The starting design was a 124-residue nanobody that sat against a helical surface of the ADP-ribose glycohydrolase OARD1, mainly through its CDR2 and CDR3 loops. All structures and binding outcomes described here were predicted computationally, and none was measured.

Target sequence: MAGSPNEDSEGSRITYVKGDLFACPQTDSLVHCISEDCRMGAGIAVLFKKKFGGVQELLNQQKKSGEVAVLKRDGRYIYYLITKKRASHKPTYENLRKSLEAMKSHCLKNGVTDLSMPRIGCGLDRLQWENVSAIIEEVFEATDIRITVYTL

Starting design: QVQLVESVGGLVQPGDSLRLSCAASGPNVPIYNYAWFRQVPGKEREFVSHIFSNGGGIYADSVEGRFTISRDSAKRTVYLQMNTLAPEDTAAYYCAAATRSGGPWYEPERYASWGQGTLVTVSS

The two are predicted to dock like this:
Amino acid sequence: MAGSPNEDSEGSRITYVKGDLFACPQTDSLVHCISEDCRMGAGIAVLFKKKFGGVQELLNQQKKSGEVAVLKRDGRYIYYLITKKRASHKPTYENLRKSLEAMKSHCLKNGVTDLSMPRIGCGLDRLQWENVSAIIEEVFEATDIRITVYTL
Amino acid sequence: QVQLVESVGGLVQPGDSLRLSCAASGPNVPIYNYAWFRQVPGKEREFVSHIFSNGGGIYADSVEGRFTISRDSAKRTVYLQMNTLAPEDTAAYYCAAATRSGGPWYEPERYASWGQGTLVTVSS
């Protein structure tokens, strides 16, 4: 049990790239965090809304904090981790972990092997990347899914 | 079979600080995460803090800003620095260790090994 193949071989499954998230490979699925109300009024969520649309489609999924809403665009998935009830609220690490587990499940069922994301939960949401990255590493440890984090 | 031994707790005054330590012995298997829980008699054990293998710490709302978790991987030891103690912090404190990666830090089932507990009393 201890020392799963992914953990021992690399030390980290996350690759960091300085650059524009939206310049990632077109085959990568994308990830960011939003609230249950799908408002997407600030931060990188504004860019996701402009690029992929689908606000009503997301609202129709009726996802709660700790879950994930999904759009399919151009042969890949756009993941919307639902980490808080309203846009003005703060997420919790617990809800982030739950939504990451839900995303992992969807990835495994649908053959997603590559995810590109910003430093989710940080910035305006004020979670600490040290903790968020540790949670991501743990959730995805037993998978072969590659994760790339884009920073400016 | 990892065995955990907490340091001796103590009786302190409100506003005081106290540092707990917990050392692991037994099989030389990786310890991924440590946690501290506490229990007031008649209540369920409650989550206090968790530390990831990279050193990142997560805290219960009631202790955030006052308590700091840290670890020394070479000594296989976890620490809890408790500052600005208040009577509501009186409890038996338990350290816990996870020898598997993953799982929800706030659930006691996450942890395979537990210390015997050490009493911290903050006078009222």

Residues are numbered sequentially along each chain, not by an antibody scheme. In CDR2, Phe52 lay against the target's Asn131, Ala134, Ile135 and Glu138, and Ile58 against its Tyr93 and Asn131. Binder Asn54 hydrogen-bonded to the backbone of target Glu130, and the backbone of binder Gly57 to target Asn131. In CDR3, Trp105 covered the target's Tyr93, Glu94, Arg97 and Ile135, flanked by Pro104 on target Arg97 and Tyr106 on target Glu94. Ser101 of CDR3 and Asn33 of CDR1 hydrogen-bonded to target Glu141 and Glu138, respectively. Each variant was built on the best design so far and compared with it.

The first variant carried N33I and P104Y, and computed binding went down sharply. Isoleucine could not form the hydrogen bond from Asn33 to target Glu138, and tyrosine put a large ring where a compact, rigid proline had met target Arg97. The binder could no longer be placed reliably, and either replacement may have been responsible.

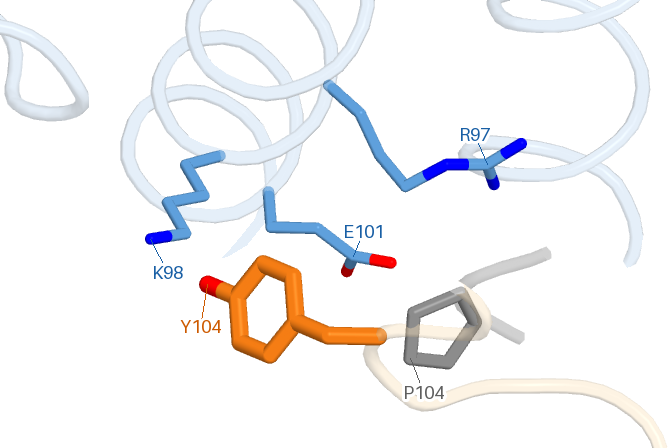
P104Y beside target Arg97, Lys98 and Glu101, with the old side chain in gray, the new one in orange and target residues in blue. Each close-up shows one of several predicted models, with close polar atoms joined by dashes; a bond that most other predictions lack is treated as absent in the text.

With G56N and G102H, predicted binding was much weaker. Gly56 in CDR2 had only grazed target Glu130 and Asn131, and Gly102 in CDR3 had grazed target Glu138. No dependable complex emerged. Glycine fits tight spaces and backbone turns that other residues do not, which may have mattered in either loop.

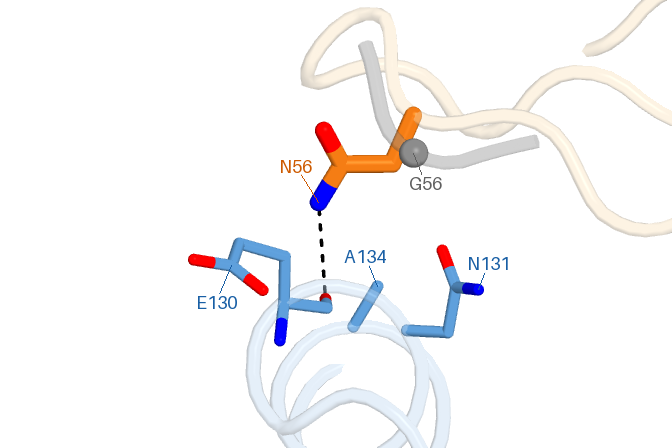
G56N with target Glu130, Asn131 and Ala134.

Two CDR3 replacements, G103L and P108L, made predicted binding stronger, and both were carried forward. Leu103 brushed target Arg97 as the glycine had, and position 108 had no lasting target contact before or after. Elsewhere, binder Asn33 lost its hydrogen bond to target Glu138, and binder Arg110 came near the similarly charged target Arg97. These contacts did not explain the gain.

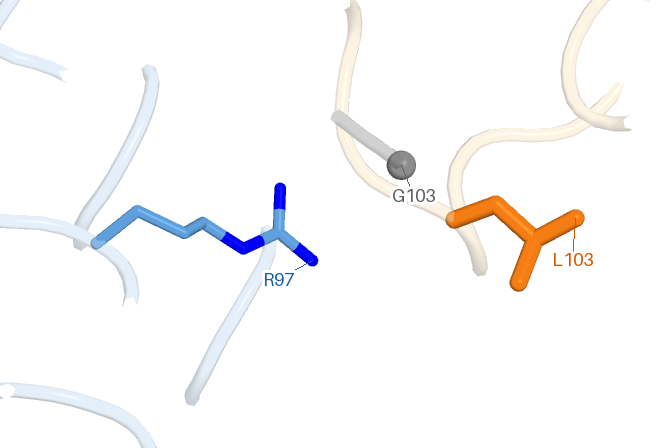
G103L with target Arg97.

Computed binding went down when S53R was paired with P104Q. Ser53 in CDR2 had skimmed target Asn6, Glu7 and Asp8, whereas arginine found no stable partner. Gln104 still rested on target Arg97, and binder Tyr106 gained a hydrogen bond to target Glu94. With so little contact lost, one possible cost was the stiffness that proline had given CDR3.

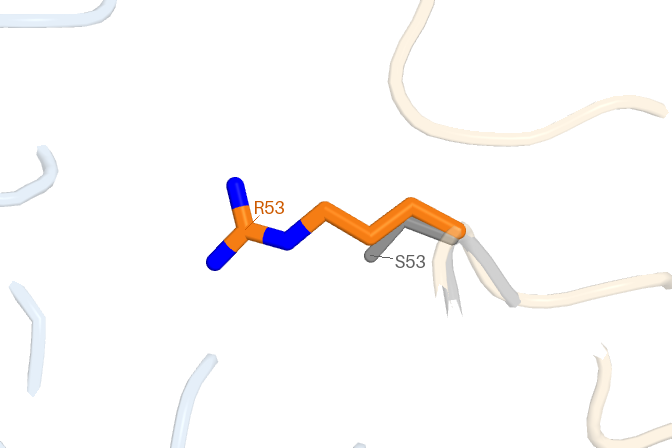
S53R, with the old binder laid onto the new pose and no target residue near enough to draw.

A variant with Y32N and P104E had weaker predicted binding. In CDR1, Asn32 gave up the tyrosine's faint contacts with target Ser4 and Glu7. Glu104 stayed against target Arg97 and formed a salt bridge with it. The binder shifted, with its Asn33 and Tyr106 gaining hydrogen bonds to target Glu138 and Glu94, respectively. The added polar contacts were evidently not enough, perhaps because such groups interact nearly as well with water.

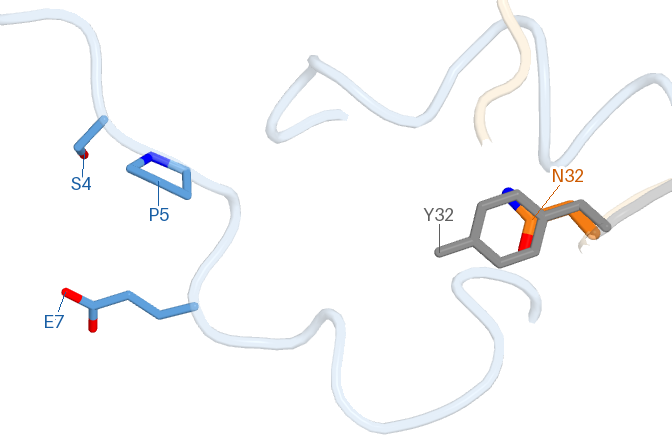
Y32N with target Ser4, Pro5 and Glu7.

G57K and Y106V together sent computed binding far down. Gly57 had bonded to target Asn131 through its backbone, a close approach that may leave little room for lysine. Valine offered less reach and surface than the ring that had rested on target Glu94. The modelled complex was too uncertain to show what either new residue did.

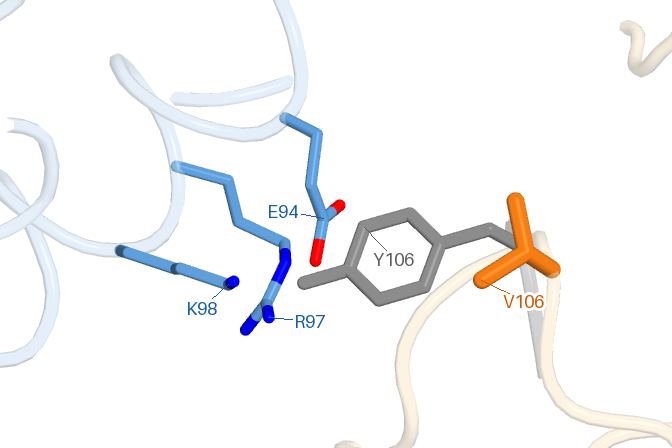
Y106V with target Glu94, Arg97 and Lys98.

Predicted binding was weaker with Y32H and Y106G. Neither new residue kept a steady contact, so the light touch on target Ser4 and Glu7 and the packing against target Glu94 were both lost. The binder moved, its Phe52 leaving target Asn131 and its Arg110 leaving target Arg97. Removal of the Tyr106 ring was a plausible cause, though it was not tested alone.

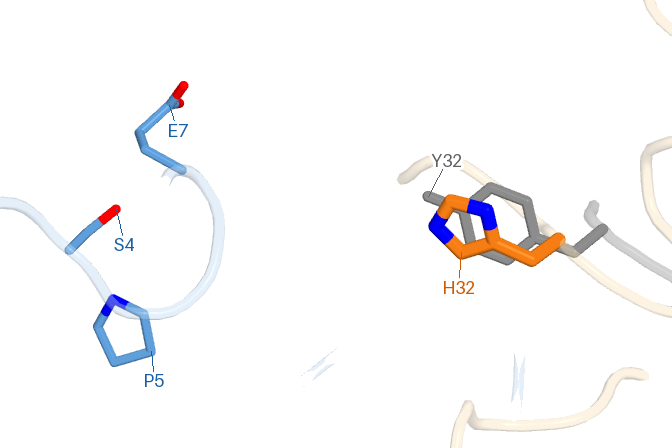
Y32H with target Ser4, Pro5 and Glu7.

The next variant combined G57L with P104V, and computed binding dropped steeply. Branched hydrophobic side chains replaced the glycine bonded to target Asn131 and the proline lying on target Arg97, and no reliable arrangement was found. Both original residues have unusual backbone preferences, so the shape of either loop may have suffered.

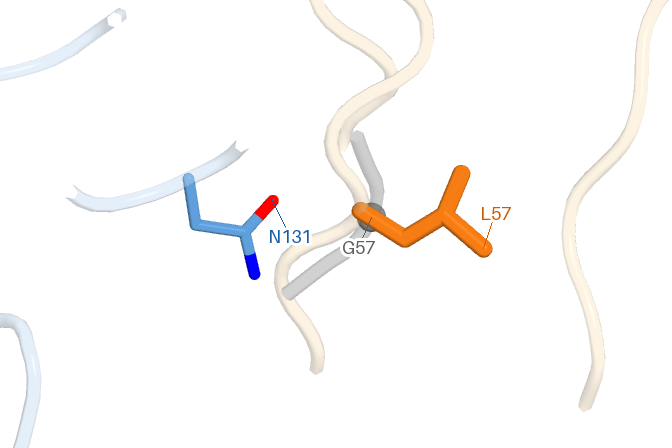
G57L with target Asn131.

With Y32I and S101N, computed binding went up, and this variant became the best design so far. The pose shifted, and Ile32 lost the marginal contacts with target Ser4 and Glu7, suggesting that they were dispensable. Ser101 had lain against target Glu138 and hydrogen-bonded to target Glu141. Asn101 kept both interactions and added a hydrogen bond to the backbone of target Glu138. The longer reach of its amide offered a likely explanation, although the two replacements were not separated.

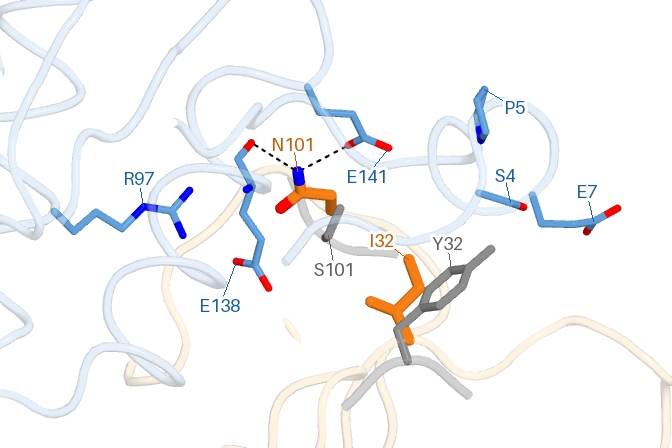
S101N and Y32I with target Ser4, Pro5, Glu7, Arg97, Glu138 and Glu141.

The adjacent replacements N101F and G102L weakened predicted binding. Phe101 lay against target Glu138 and Glu141 but lacked the asparagine's hydrogen bonds, while Leu102, like the glycine before it, scarcely reached target Arg97. This acidic patch appeared to suit a hydrogen-bond donor better than a nonpolar ring.

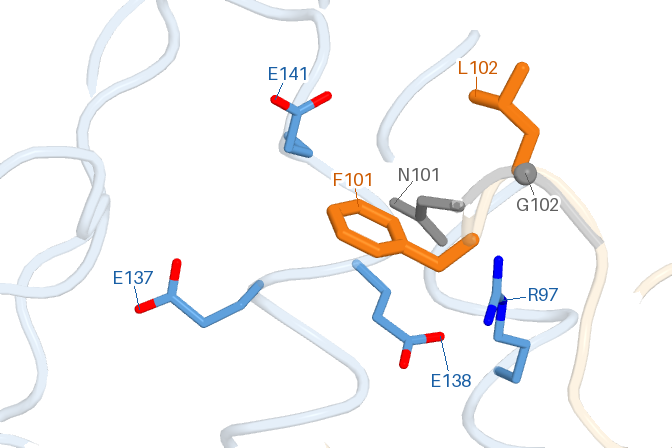
N101F and G102L with target Arg97, Glu137, Glu138 and Glu141.

Predicted binding became far weaker when CDR2 received N54Y and G57S. The original residues had supplied the loop's hydrogen bonds to the backbone of target Glu130 and to target Asn131, and the variant had no trustworthy placement. Tyrosine may have been too large to stand in for the short amide, and even serine may have disturbed the loop at position 57.

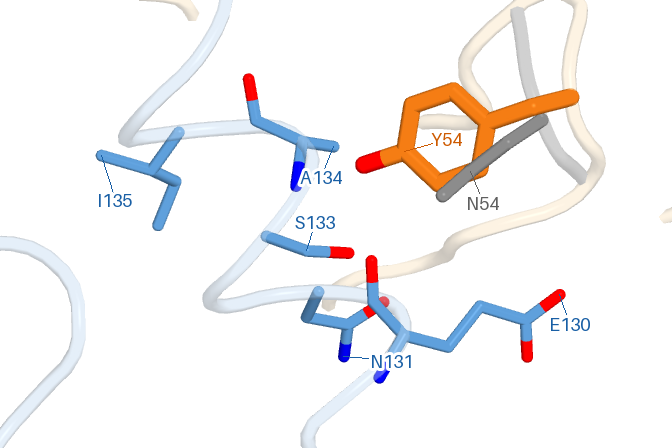
N54Y, laid onto the earlier design's pose, with target Glu130, Asn131, Ser133, Ala134 and Ile135.

F52D with L103I brought a large fall in computed binding. Phe52 had covered target Asn131, Ala134, Ile135 and Glu138, whereas Leu103 had only brushed target Arg97. The new contacts could not be established. Aspartate seemed the likelier cause, since it would remove a ring from a partly hydrophobic surface and bring negative charge near target Glu138.

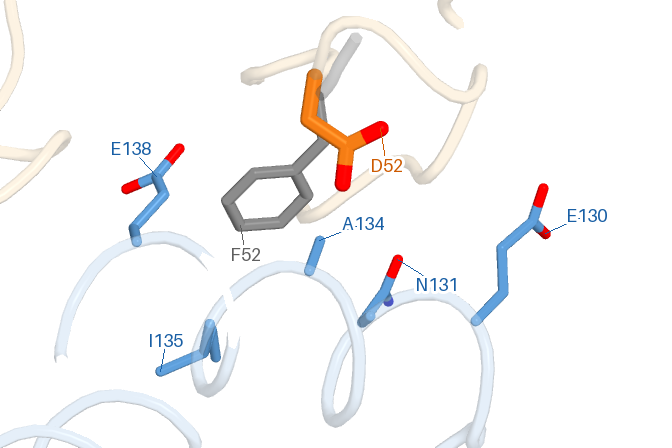
F52D, laid onto the earlier design's pose, with target Glu130, Asn131, Ala134, Ile135 and Glu138.

The variant carrying N33A and A112D showed stronger predicted binding, and both replacements were kept. Asn33 by then made only slight contact with target Glu138, and alanine made none that persisted. Position 112 in CDR3 had no steady target contact as either residue. The contacts gave no reason for the improvement, although an indirect effect on loop conformation was possible.

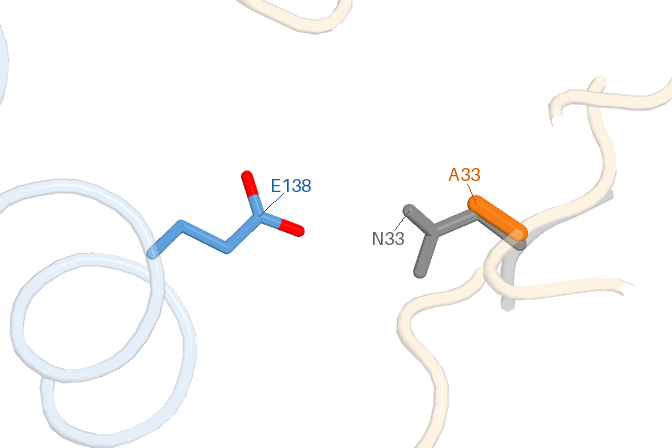
N33A with target Glu138.

When F52D was combined with Y106R, computed binding went down greatly. The variant removed the aromatic rings that had met the target around Ile135 and at Glu94, and its position on the target was unresolved. Arginine could in principle pair with target Glu94, but a second large loss with aspartate at position 52 supported the inference that the Phe52 ring mattered.

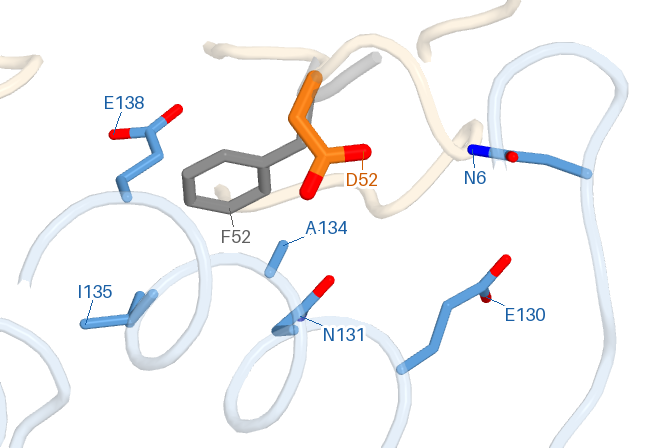
F52D, laid onto the earlier design's pose, with target Asn6, Glu130, Asn131, Ala134, Ile135 and Glu138.

F52H and N54Q left predicted binding much weaker. Histidine retained a ring, but a smaller, more polar one, probably less suited to target Ala134 and Ile135. Glutamine retained the amide that had bonded to the backbone of target Glu130, but held it one carbon farther out. No convincing complex formed in the prediction, suggesting that at least one position required a close fit.

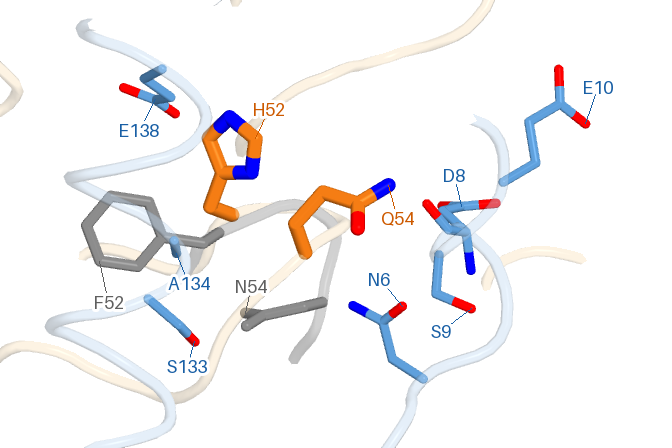
F52H and N54Q, laid onto the earlier design's pose, with target residues including Asn6, Asp8, Ser133, Ala134 and Glu138.

Computed binding fell markedly with G56N and R110F. Binder Arg110, although near the positive charge of target Arg97, formed a salt bridge with target Glu138 in the best design so far, and phenylalanine could not do so. Asn56 again replaced the glycine bordering target Glu130 and Asn131. Both variants containing G56N lacked a reliable pose, so the loss could not be assigned to the salt bridge alone.

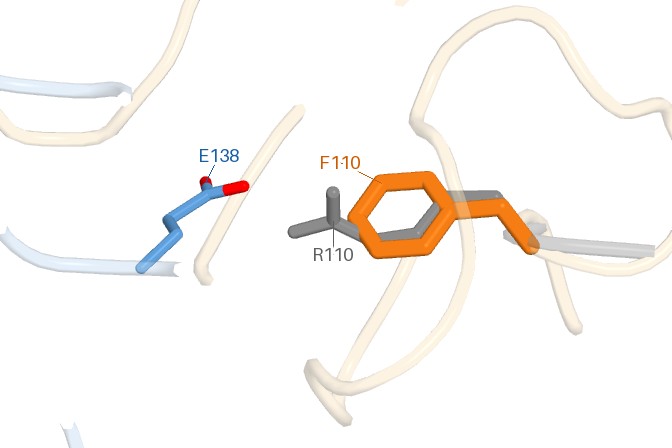
R110F, laid onto the earlier design's pose, with target Glu138.

With G56A and G57A, predicted binding was far weaker. Ala56 pressed against target Asn131, which the glycine had only grazed, and Ala57 kept the backbone hydrogen bond to that residue. However, binder Phe52 lost its contact with target Asn131, and binder Asn54 lost its bond to the backbone of target Glu130. Two added methyl groups were apparently enough to disturb the seating of their CDR2 neighbours.

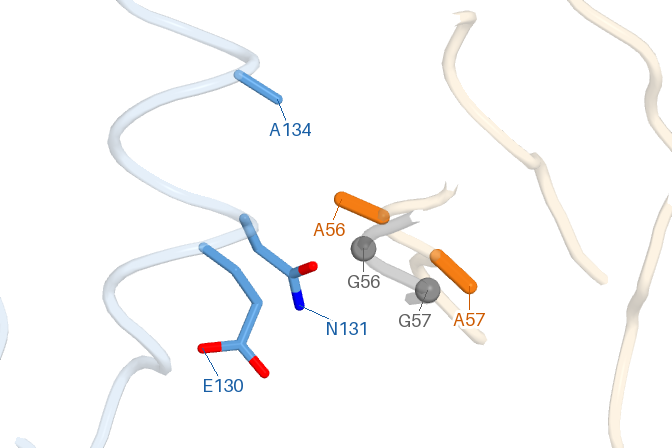
G56A and G57A with target Glu130, Asn131 and Ala134.

G55W and I58Y drove computed binding down sharply. Gly55 had just reached target Glu130, and Ile58 had fitted against target Tyr93 and Asn131. The prediction did not settle on a dependable pose, so crowding of this closely seated loop by one or both aromatic side chains remained an inference.

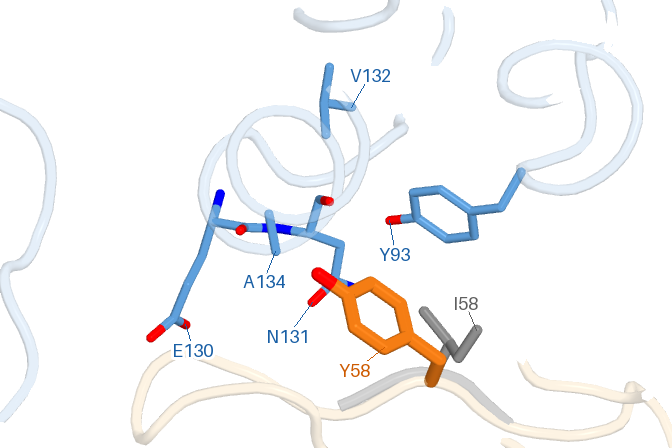
I58Y, laid onto the earlier design's pose, with target Tyr93, Glu130, Asn131, Val132 and Ala134.

The best design overall carried Y32I, N33A, S101N, G103L, P108L and A112D. Its predicted binding was far stronger than that of the starting design, and its interface was modelled with confidence.

Final design: QVQLVESVGGLVQPGDSLRLSCAASGPNVPIIAYAWFRQVPGKEREFVSHIFSNGGGIYADSVEGRFTISRDSAKRTVYLQMNTLAPEDTAAYYCAAATRNGLPWYELERYDSWGQGTLVTVSS

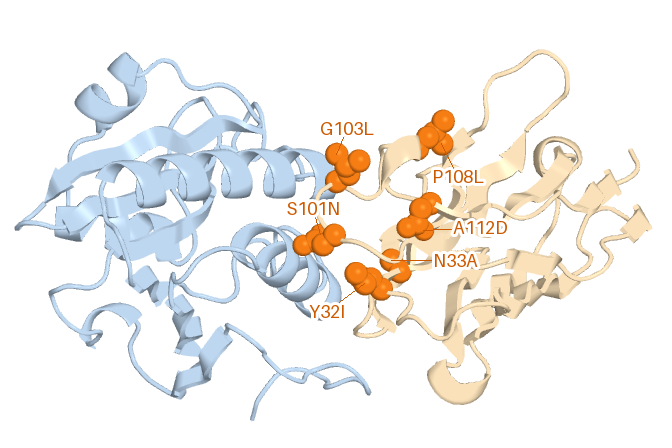
The final complex, with the target in pale blue, the binder in pale orange and the side chains that differ from the start as orange spheres.

Taken together, the predictions favored a binder that laid hydrophobic side chains on the target's helices and met the nearby glutamates with hydrogen-bond donors. In CDR2, this meant a nonpolar aromatic ring at position 52 over target Ala134 and Ile135, isoleucine at 58 against target Tyr93, a short amide at 54 for the backbone of target Glu130, and glycines at 55 to 57. In CDR3, it meant asparagine at 101 for target Glu138 and Glu141, proline at 104 against target Arg97, and aromatic residues at 105 and 106 around target Glu94, with Arg110 pairing with target Glu138. Binder Trp105 was never replaced, so its role was inferred from its contacts alone.

The predictions disfavored added bulk in the CDR2 glycines, a charged or more polar residue at 52, a nonpolar ring at 101, and the loss of Pro104 or Tyr106, even when a new salt bridge formed at 104. Because the replacements came in pairs, these preferences were better supported where several variants agreed, as at binder positions 52, 56, 57, 104 and 106. Computed binding went up in variants that kept this core and changed residues at or beyond the edge of the interface, in one case while also extending the hydrogen bonding at position 101.